# Recognizing a charged helical face on a chorismate mutase domain

A small threonine, set on a helix among arginines and acidic side chains, marks the site studied here. It belongs to the target, a chorismate mutase domain-containing protein from Actinomycetes. The binder is a helical minibinder of 84 residues.

Target sequence, possibly one domain of the protein: MSIVEVRSQIDLIDEQIVKLLAARQKLVKEAARYKSDEHAVRAPDRRATMMARRREWAITEGVSPDVVGRVYEAMIDSFIDLELQEHARITETSPDG

Starting binder: LEELIQKLRDDIAVLEEKVSVLNGIIETLLAKLQSGKVSKETRAKIKKTIDKLFEIVESIWRKIEQYDETIFALKEELRHHHHQ

The predicted pose of the binder on its target:
Amino acid sequence: MSIVEVRSQIDLIDEQIVKLLAARQKLVKEAARYKSDEHAVRAPDRRATMMARRREWAITEGVSPDVVGRVYEAMIDSFIDLELQEHARITETSPDG
Amino acid sequence: LEELIQKLRDDIAVLEEKVSVLNGIIETLLAKLQSGKVSKETRAKIKKTIDKLFEIVESIWRKIEQYDETIFALKEELRHHHHQ
């Protein structure tokens, strides 16, 4: 297989990854409706569990756990920021006292 | 209602401690798998143990989530009582 063919196959995979990120974003925005002070306190512990499970999946699939870990750190950080922004928008538009 | 909310928070704290301990064990076992210096039989045993530990951890997180939902509902009930 040529380097051109390898790069083309990587492009196809990356397109699917972006589609999956779009699906993830929809769920993160849905989750923002349920954000509470109790959930905010527990987010670091839940994240630790999530990260350990992704590393286990990487080992099972034969992917570098370091690569998967770095990708998910950036992904989770970005989506936490998005979730917080969405929660703030929802709370700002809700009648409250 | 406030006494029930506090009891649920206390129960959550116990569950969170269990999760912390289990996560530590999982991390130790993952490090062993990543080292690559374990026999095929030992590797299979470690993998099964990690899978069991994740099942327990996920069940604990589900229970914590149920308690959080109950606390939210009780806080809403408490707000209504204080307006009367």

All structures and outcomes here are computed predictions, untested by experiment.

At the outset, that threonine, Thr49, meets Asn23 from the binder's first helix and Val57 and Trp61 from its second. Each round edits the working design, meaning the best binder so far.

## Round 1: E16L+F54H

E16L+F54H is predicted to be harmful and is dropped. Binder Glu16 forms a salt bridge with target Arg42, while binder Phe54 lies against target Ala52, Arg53 and Glu56. The variant cannot be placed reliably, so blaming the lost charge or the more polar ring is only inference.

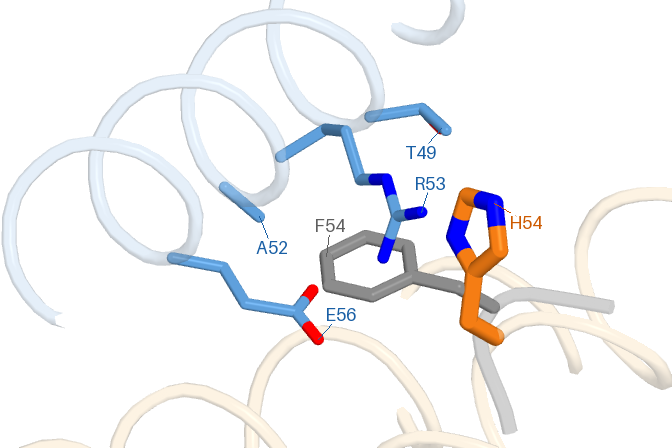
F54H, with the old side chain gray, the new one orange, and target Thr49, Ala52, Arg53 and Glu56 blue. In every panel, a dashed line is a polar contact in that particular model; the discussion ignores those that don't recur across predictions.

## Round 2: W61L

With W61L, the design is predicted to bind more tightly, and the edit is kept. Leucine gives up tryptophan's packing against target Asp45 and its hydrogen bond to Thr49, but still touches target Arg46 and Thr49. Binder Glu16 and Val19 now reach target His39 and Asp45 respectively, while first-helix contacts with target Glu38 and Arg42 recede. The smaller side chain may let the helices settle differently.

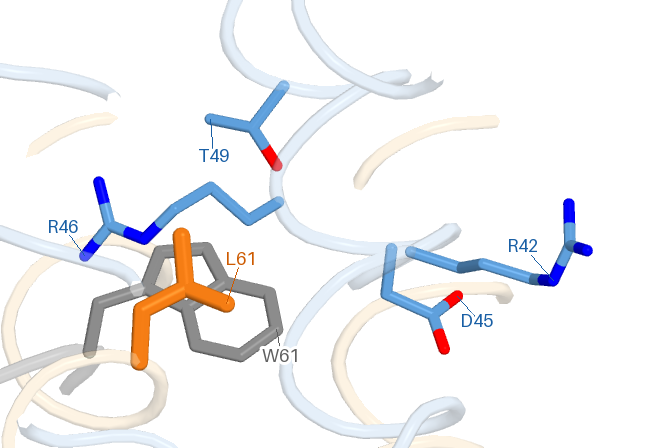
W61L beside target Arg42, Asp45, Arg46 and Thr49.

## Round 3: Q34E+I50M

Q34E+I50M is predicted to be helpful and joins the working design. Binder Glu34 retains glutamine's contact with target Pro65 and adds a salt bridge to Arg55. On the second helix, methionine rests against target Glu56, which isoleucine only grazes. Either the complementary charge or the longer reach could be responsible.

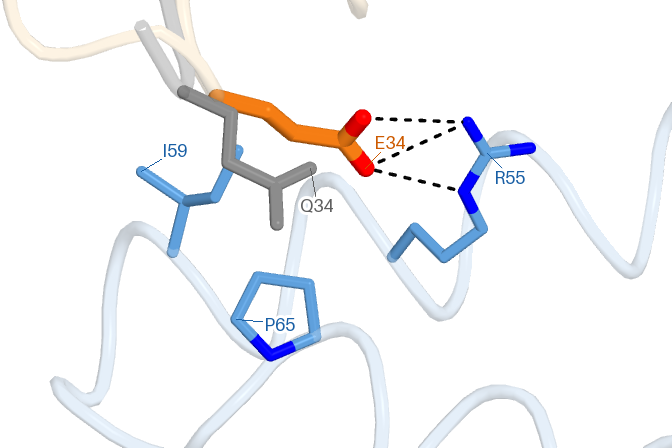
Q34E with target Arg55, Ile59 and Pro65.

## Round 4: R9Y+D68N+F72V

Tighter binding is predicted for R9Y+D68N+F72V, and all three edits carry forward. Binder Tyr9 packs against and hydrogen-bonds to Ser36 in a target loop, where arginine has no steady partner. Binder Asn68 holds Ser36 less extensively than aspartate but removes a negative charge near target Asp37. Binder Val72 extends phenylalanine's contact with Ser36 to target Tyr34 and Lys35. These contributions cannot be separated.

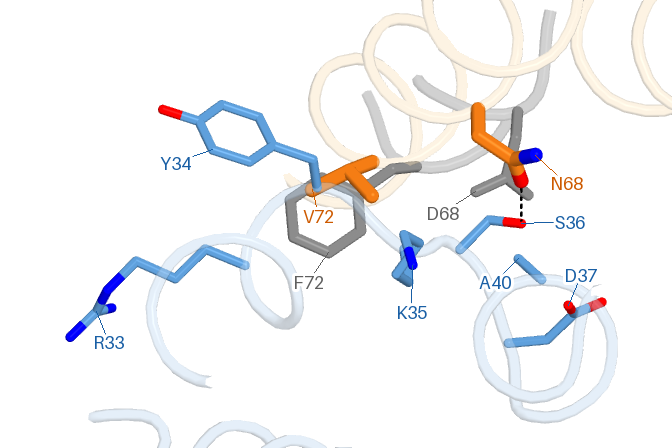
D68N+F72V near target Tyr34, Lys35, Ser36 and Asp37.

## Round 5: V57I+E69P

V57I+E69P is predicted to be very harmful and is discarded. Isoleucine meets target Thr49 just as valine does, but proline loses glutamate's contact with target Tyr34, and binder Tyr9 shifts from target Ser36 to Asp37. Lacking a backbone amide hydrogen, proline plausibly distorts the second helix.

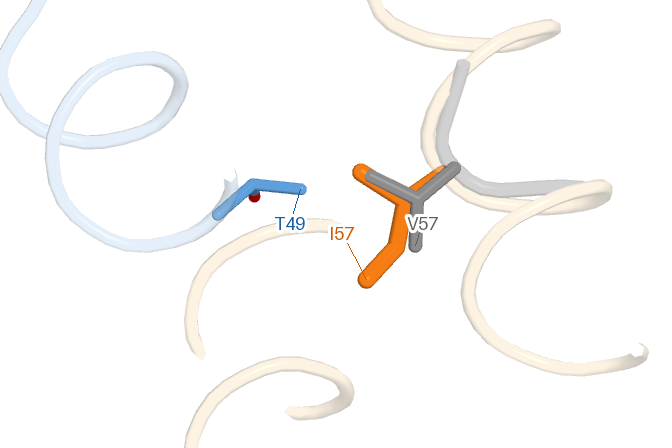
V57I next to target Thr49.

## Round 6: I71M+R79K

The I71M+R79K variant is predicted to bind more weakly, so the working design stands. Methionine preserves isoleucine's packing against target Ser36, and lysine, like arginine, merely brushes the target's tail around Ser94. Binder Tyr9 lets go of Ser36, suggesting an indirect cost.

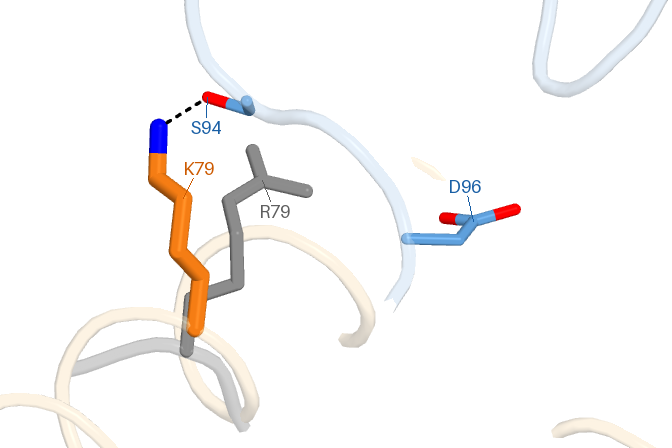
R79K with target Ser94 and Asp96.

## Round 7: N23Q+E65L

Much weaker binding is predicted for N23Q+E65L, which is set aside. Glutamine keeps asparagine's hydrogen bond to target Thr49, but its partner on the target backbone changes from Asp45 to Ala48. Leucine touches target Lys35 and forfeits glutamate's salt bridge to Arg46. Both the shifted bond and the lost charge pair may matter.

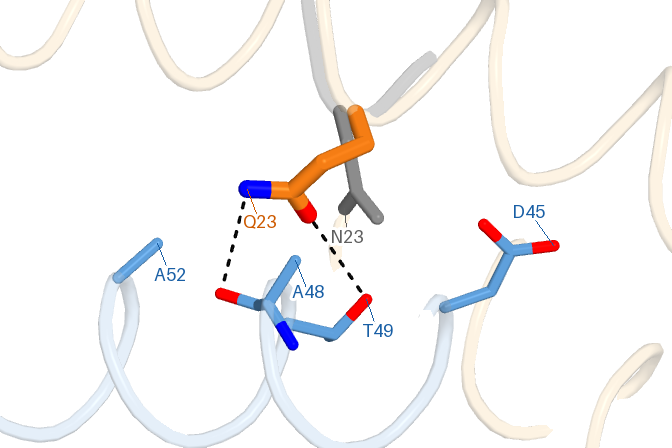
N23Q among target Asp45, Ala48, Thr49 and Ala52.

## Round 8: L33M+D51N+E69D

L33M+D51N+E69D is predicted to be strongly harmful and is not retained. Methionine maintains leucine's contact with target Ile59. Binder Asn51 removes a like charge near target Glu56 but sacrifices a salt bridge to Arg53, and the shorter binder Asp69 no longer holds target Tyr34. Hydrogen bonds from the first helix to target Ser36 and His39 also vanish, so the damage may be distributed.

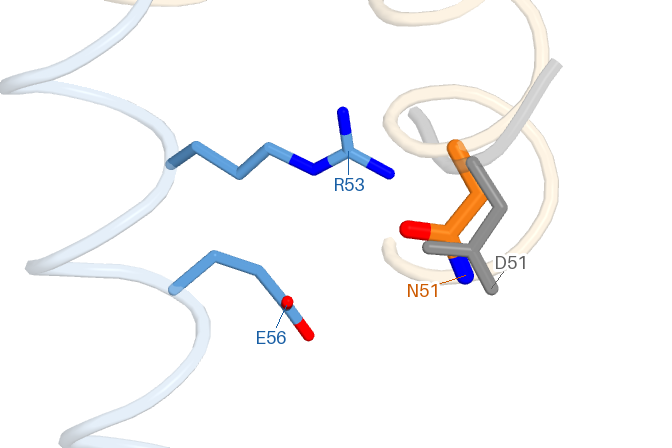
D51N beside target Arg53 and Glu56.

## Round 9: V19K+L61G

With V19K+L61G, the binder is predicted to bind far more weakly, and neither edit stays. Binder Val19 ordinarily covers target Asp45, and binder Leu61 covers target Arg46 and Thr49. No dependable arrangement emerges for the variant, though glycine probably both empties a packing site and loosens the helix.

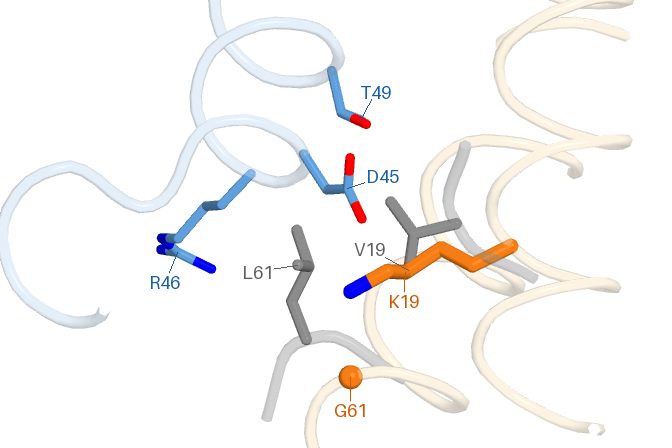
V19K+L61G with target Asp45, Arg46 and Thr49.

## Round 10: Y67N

Y67N is predicted to be harmless but brings no clear gain and is not adopted. Neither side chain steadily contacts the target, which may explain the tolerance. A salt bridge appears between binder Glu58 and target Arg53 without evident benefit.

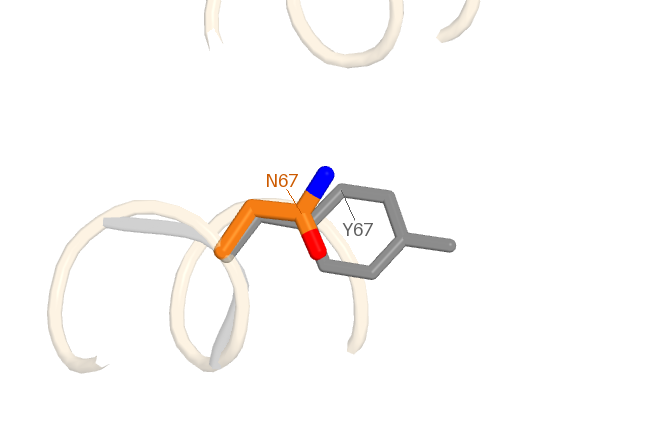
Y67N, with no target residue near enough to draw.

## Round 11: S20W+K47N

The prediction for S20W+K47N is weaker binding, and the pair is dropped. Despite its bulk, tryptophan only skims target Asp45, as serine does. Asparagine loses lysine's salt bridge to target Glu56 and hydrogen bond to Thr60, apparently with little in exchange.

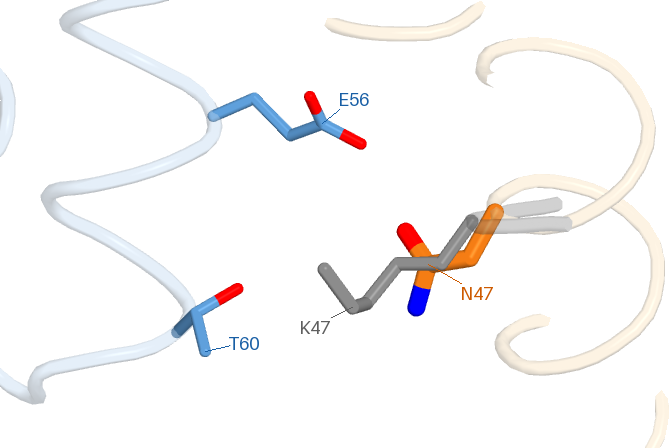
K47N near target Glu56 and Thr60.

## Round 12: I26N+L30H+F54Q

I26N+L30H+F54Q is predicted to be severely harmful and is rejected. Binder Leu30 and Phe54 together cover the target helix from Thr49 to Glu56, while binder Ile26 grazes target Ala52. The variant has no trustworthy placement, but making all three polar probably dismantles a hydrophobic patch.

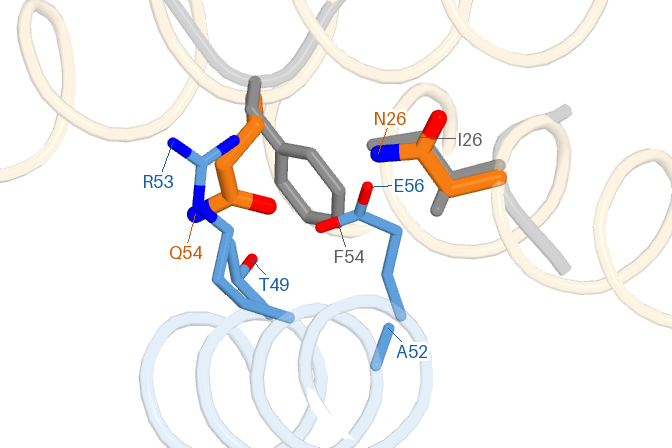
F54Q+I26N laid onto the earlier design's pose, with target Thr49, Ala52, Arg53 and Glu56.

## Round 13: E65D+E69Y

E65D+E69Y is predicted to be helpful and enters the working design. Aspartate preserves glutamate's salt bridge to target Arg46, and tyrosine takes over the packing against target Tyr34. Binder Leu61 leaves target Thr49, while its backbone gains a hydrogen bond to Arg46. The shorter acid may draw that arginine inward, or the aromatic pairing may fit better.

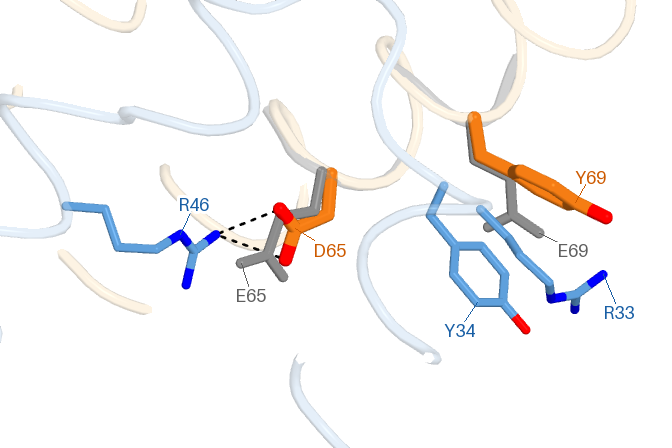
E65D+E69Y with target Arg33, Tyr34 and Arg46.

## Round 14: E27Y+K47L

The E27Y+K47L variant is predicted to bind more tightly and becomes the working design. Tyrosine trades glutamate's salt bridge with target Arg55 for packing and backbone hydrogen bonds at target Ala48 and Ala52, whose small side chains presumably leave room for a ring. Leucine replaces lysine's hydrogen bond to target Thr60 with packing against Glu56 and Thr60. Together, these close fits seem to outweigh the polar contacts surrendered.

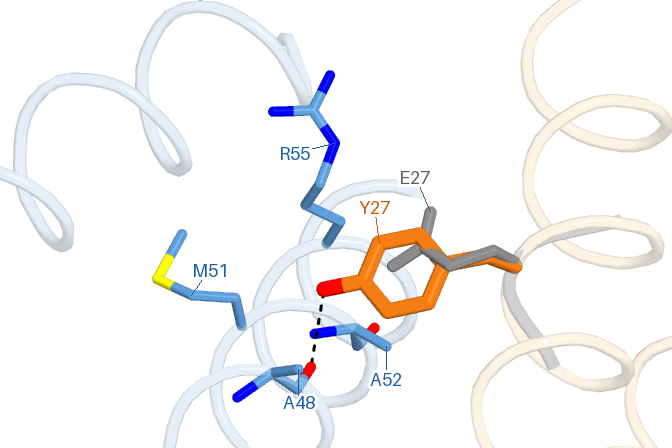
E27Y beside target Ala48, Met51, Ala52 and Arg55.

## Round 15: Y27E+F54I

Far weaker binding is predicted for Y27E+F54I, so both edits are discarded. Glutamate regains target Arg55 but loses tyrosine's hold on the two alanines. Isoleucine retains target Ala52 and Arg53 without matching phenylalanine's reach to Thr49 and Glu56. Losing either ring could contribute.

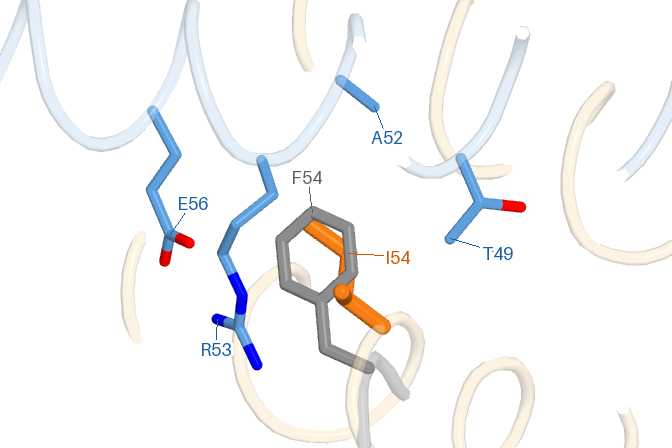
F54I with target Thr49, Ala52, Arg53 and Glu56.

## Round 16: F54A+Y69M+I71V

F54A+Y69M+I71V is predicted to be highly harmful, leaving the working design unchanged. Methionine and valine maintain the contacts with target Tyr34 and Ser36, but alanine reduces phenylalanine's broad footprint to a faint touch on target Arg53. That seems the likeliest cause, although binder Tyr9 also loses its hydrogen bond and binder Leu47 leaves target Thr60.

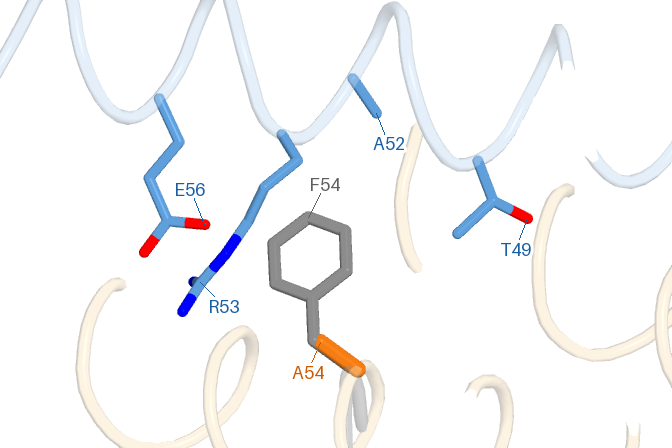
F54A near target Thr49, Ala52, Arg53 and Glu56.

## The resulting design

The best design overall comes from round 14. It carries R9Y+E27Y+Q34E+K47L+I50M+W61L+E65D+D68N+E69Y+F72V, has a confidently modelled interface, and is predicted to bind far more tightly than the starting binder.

Final binder: LEELIQKLYDDIAVLEEKVSVLNGIIYTLLAKLESGKVSKETRAKILKTMDKLFEIVESILRKIDQYNYTIVALKEELRHHHHQ

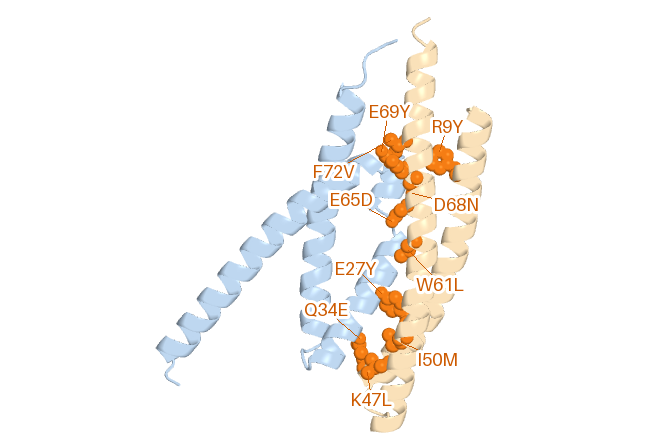
The final complex, with the target pale blue, the binder pale orange, and side chains that differ from the start as orange spheres.

## What this target wants

Along the target helix from Ala48 to Thr60, the predictions favor broad packing: aromatic rings at binder positions 27 and 54, flanked by Leu30, Leu47 and Met50. Binder Asn23 supplies a hydrogen bond to target Thr49. At binder position 61, leucine is preferred to tryptophan, the only gain traced to a single edit.

The predictions also favor acids at binder positions 34 and 65, facing target Arg55 and Arg46. Around target Tyr34 and Ser36, they favor the binder's uncharged Tyr9, Asn68, Tyr69 and Val72.

Although the evidence comes from combined edits, the predictions argue against shrinking binder Phe54, making its hydrophobic patch polar, putting proline or glycine in the second helix, or giving up the salt bridges to target Arg46 and Arg53.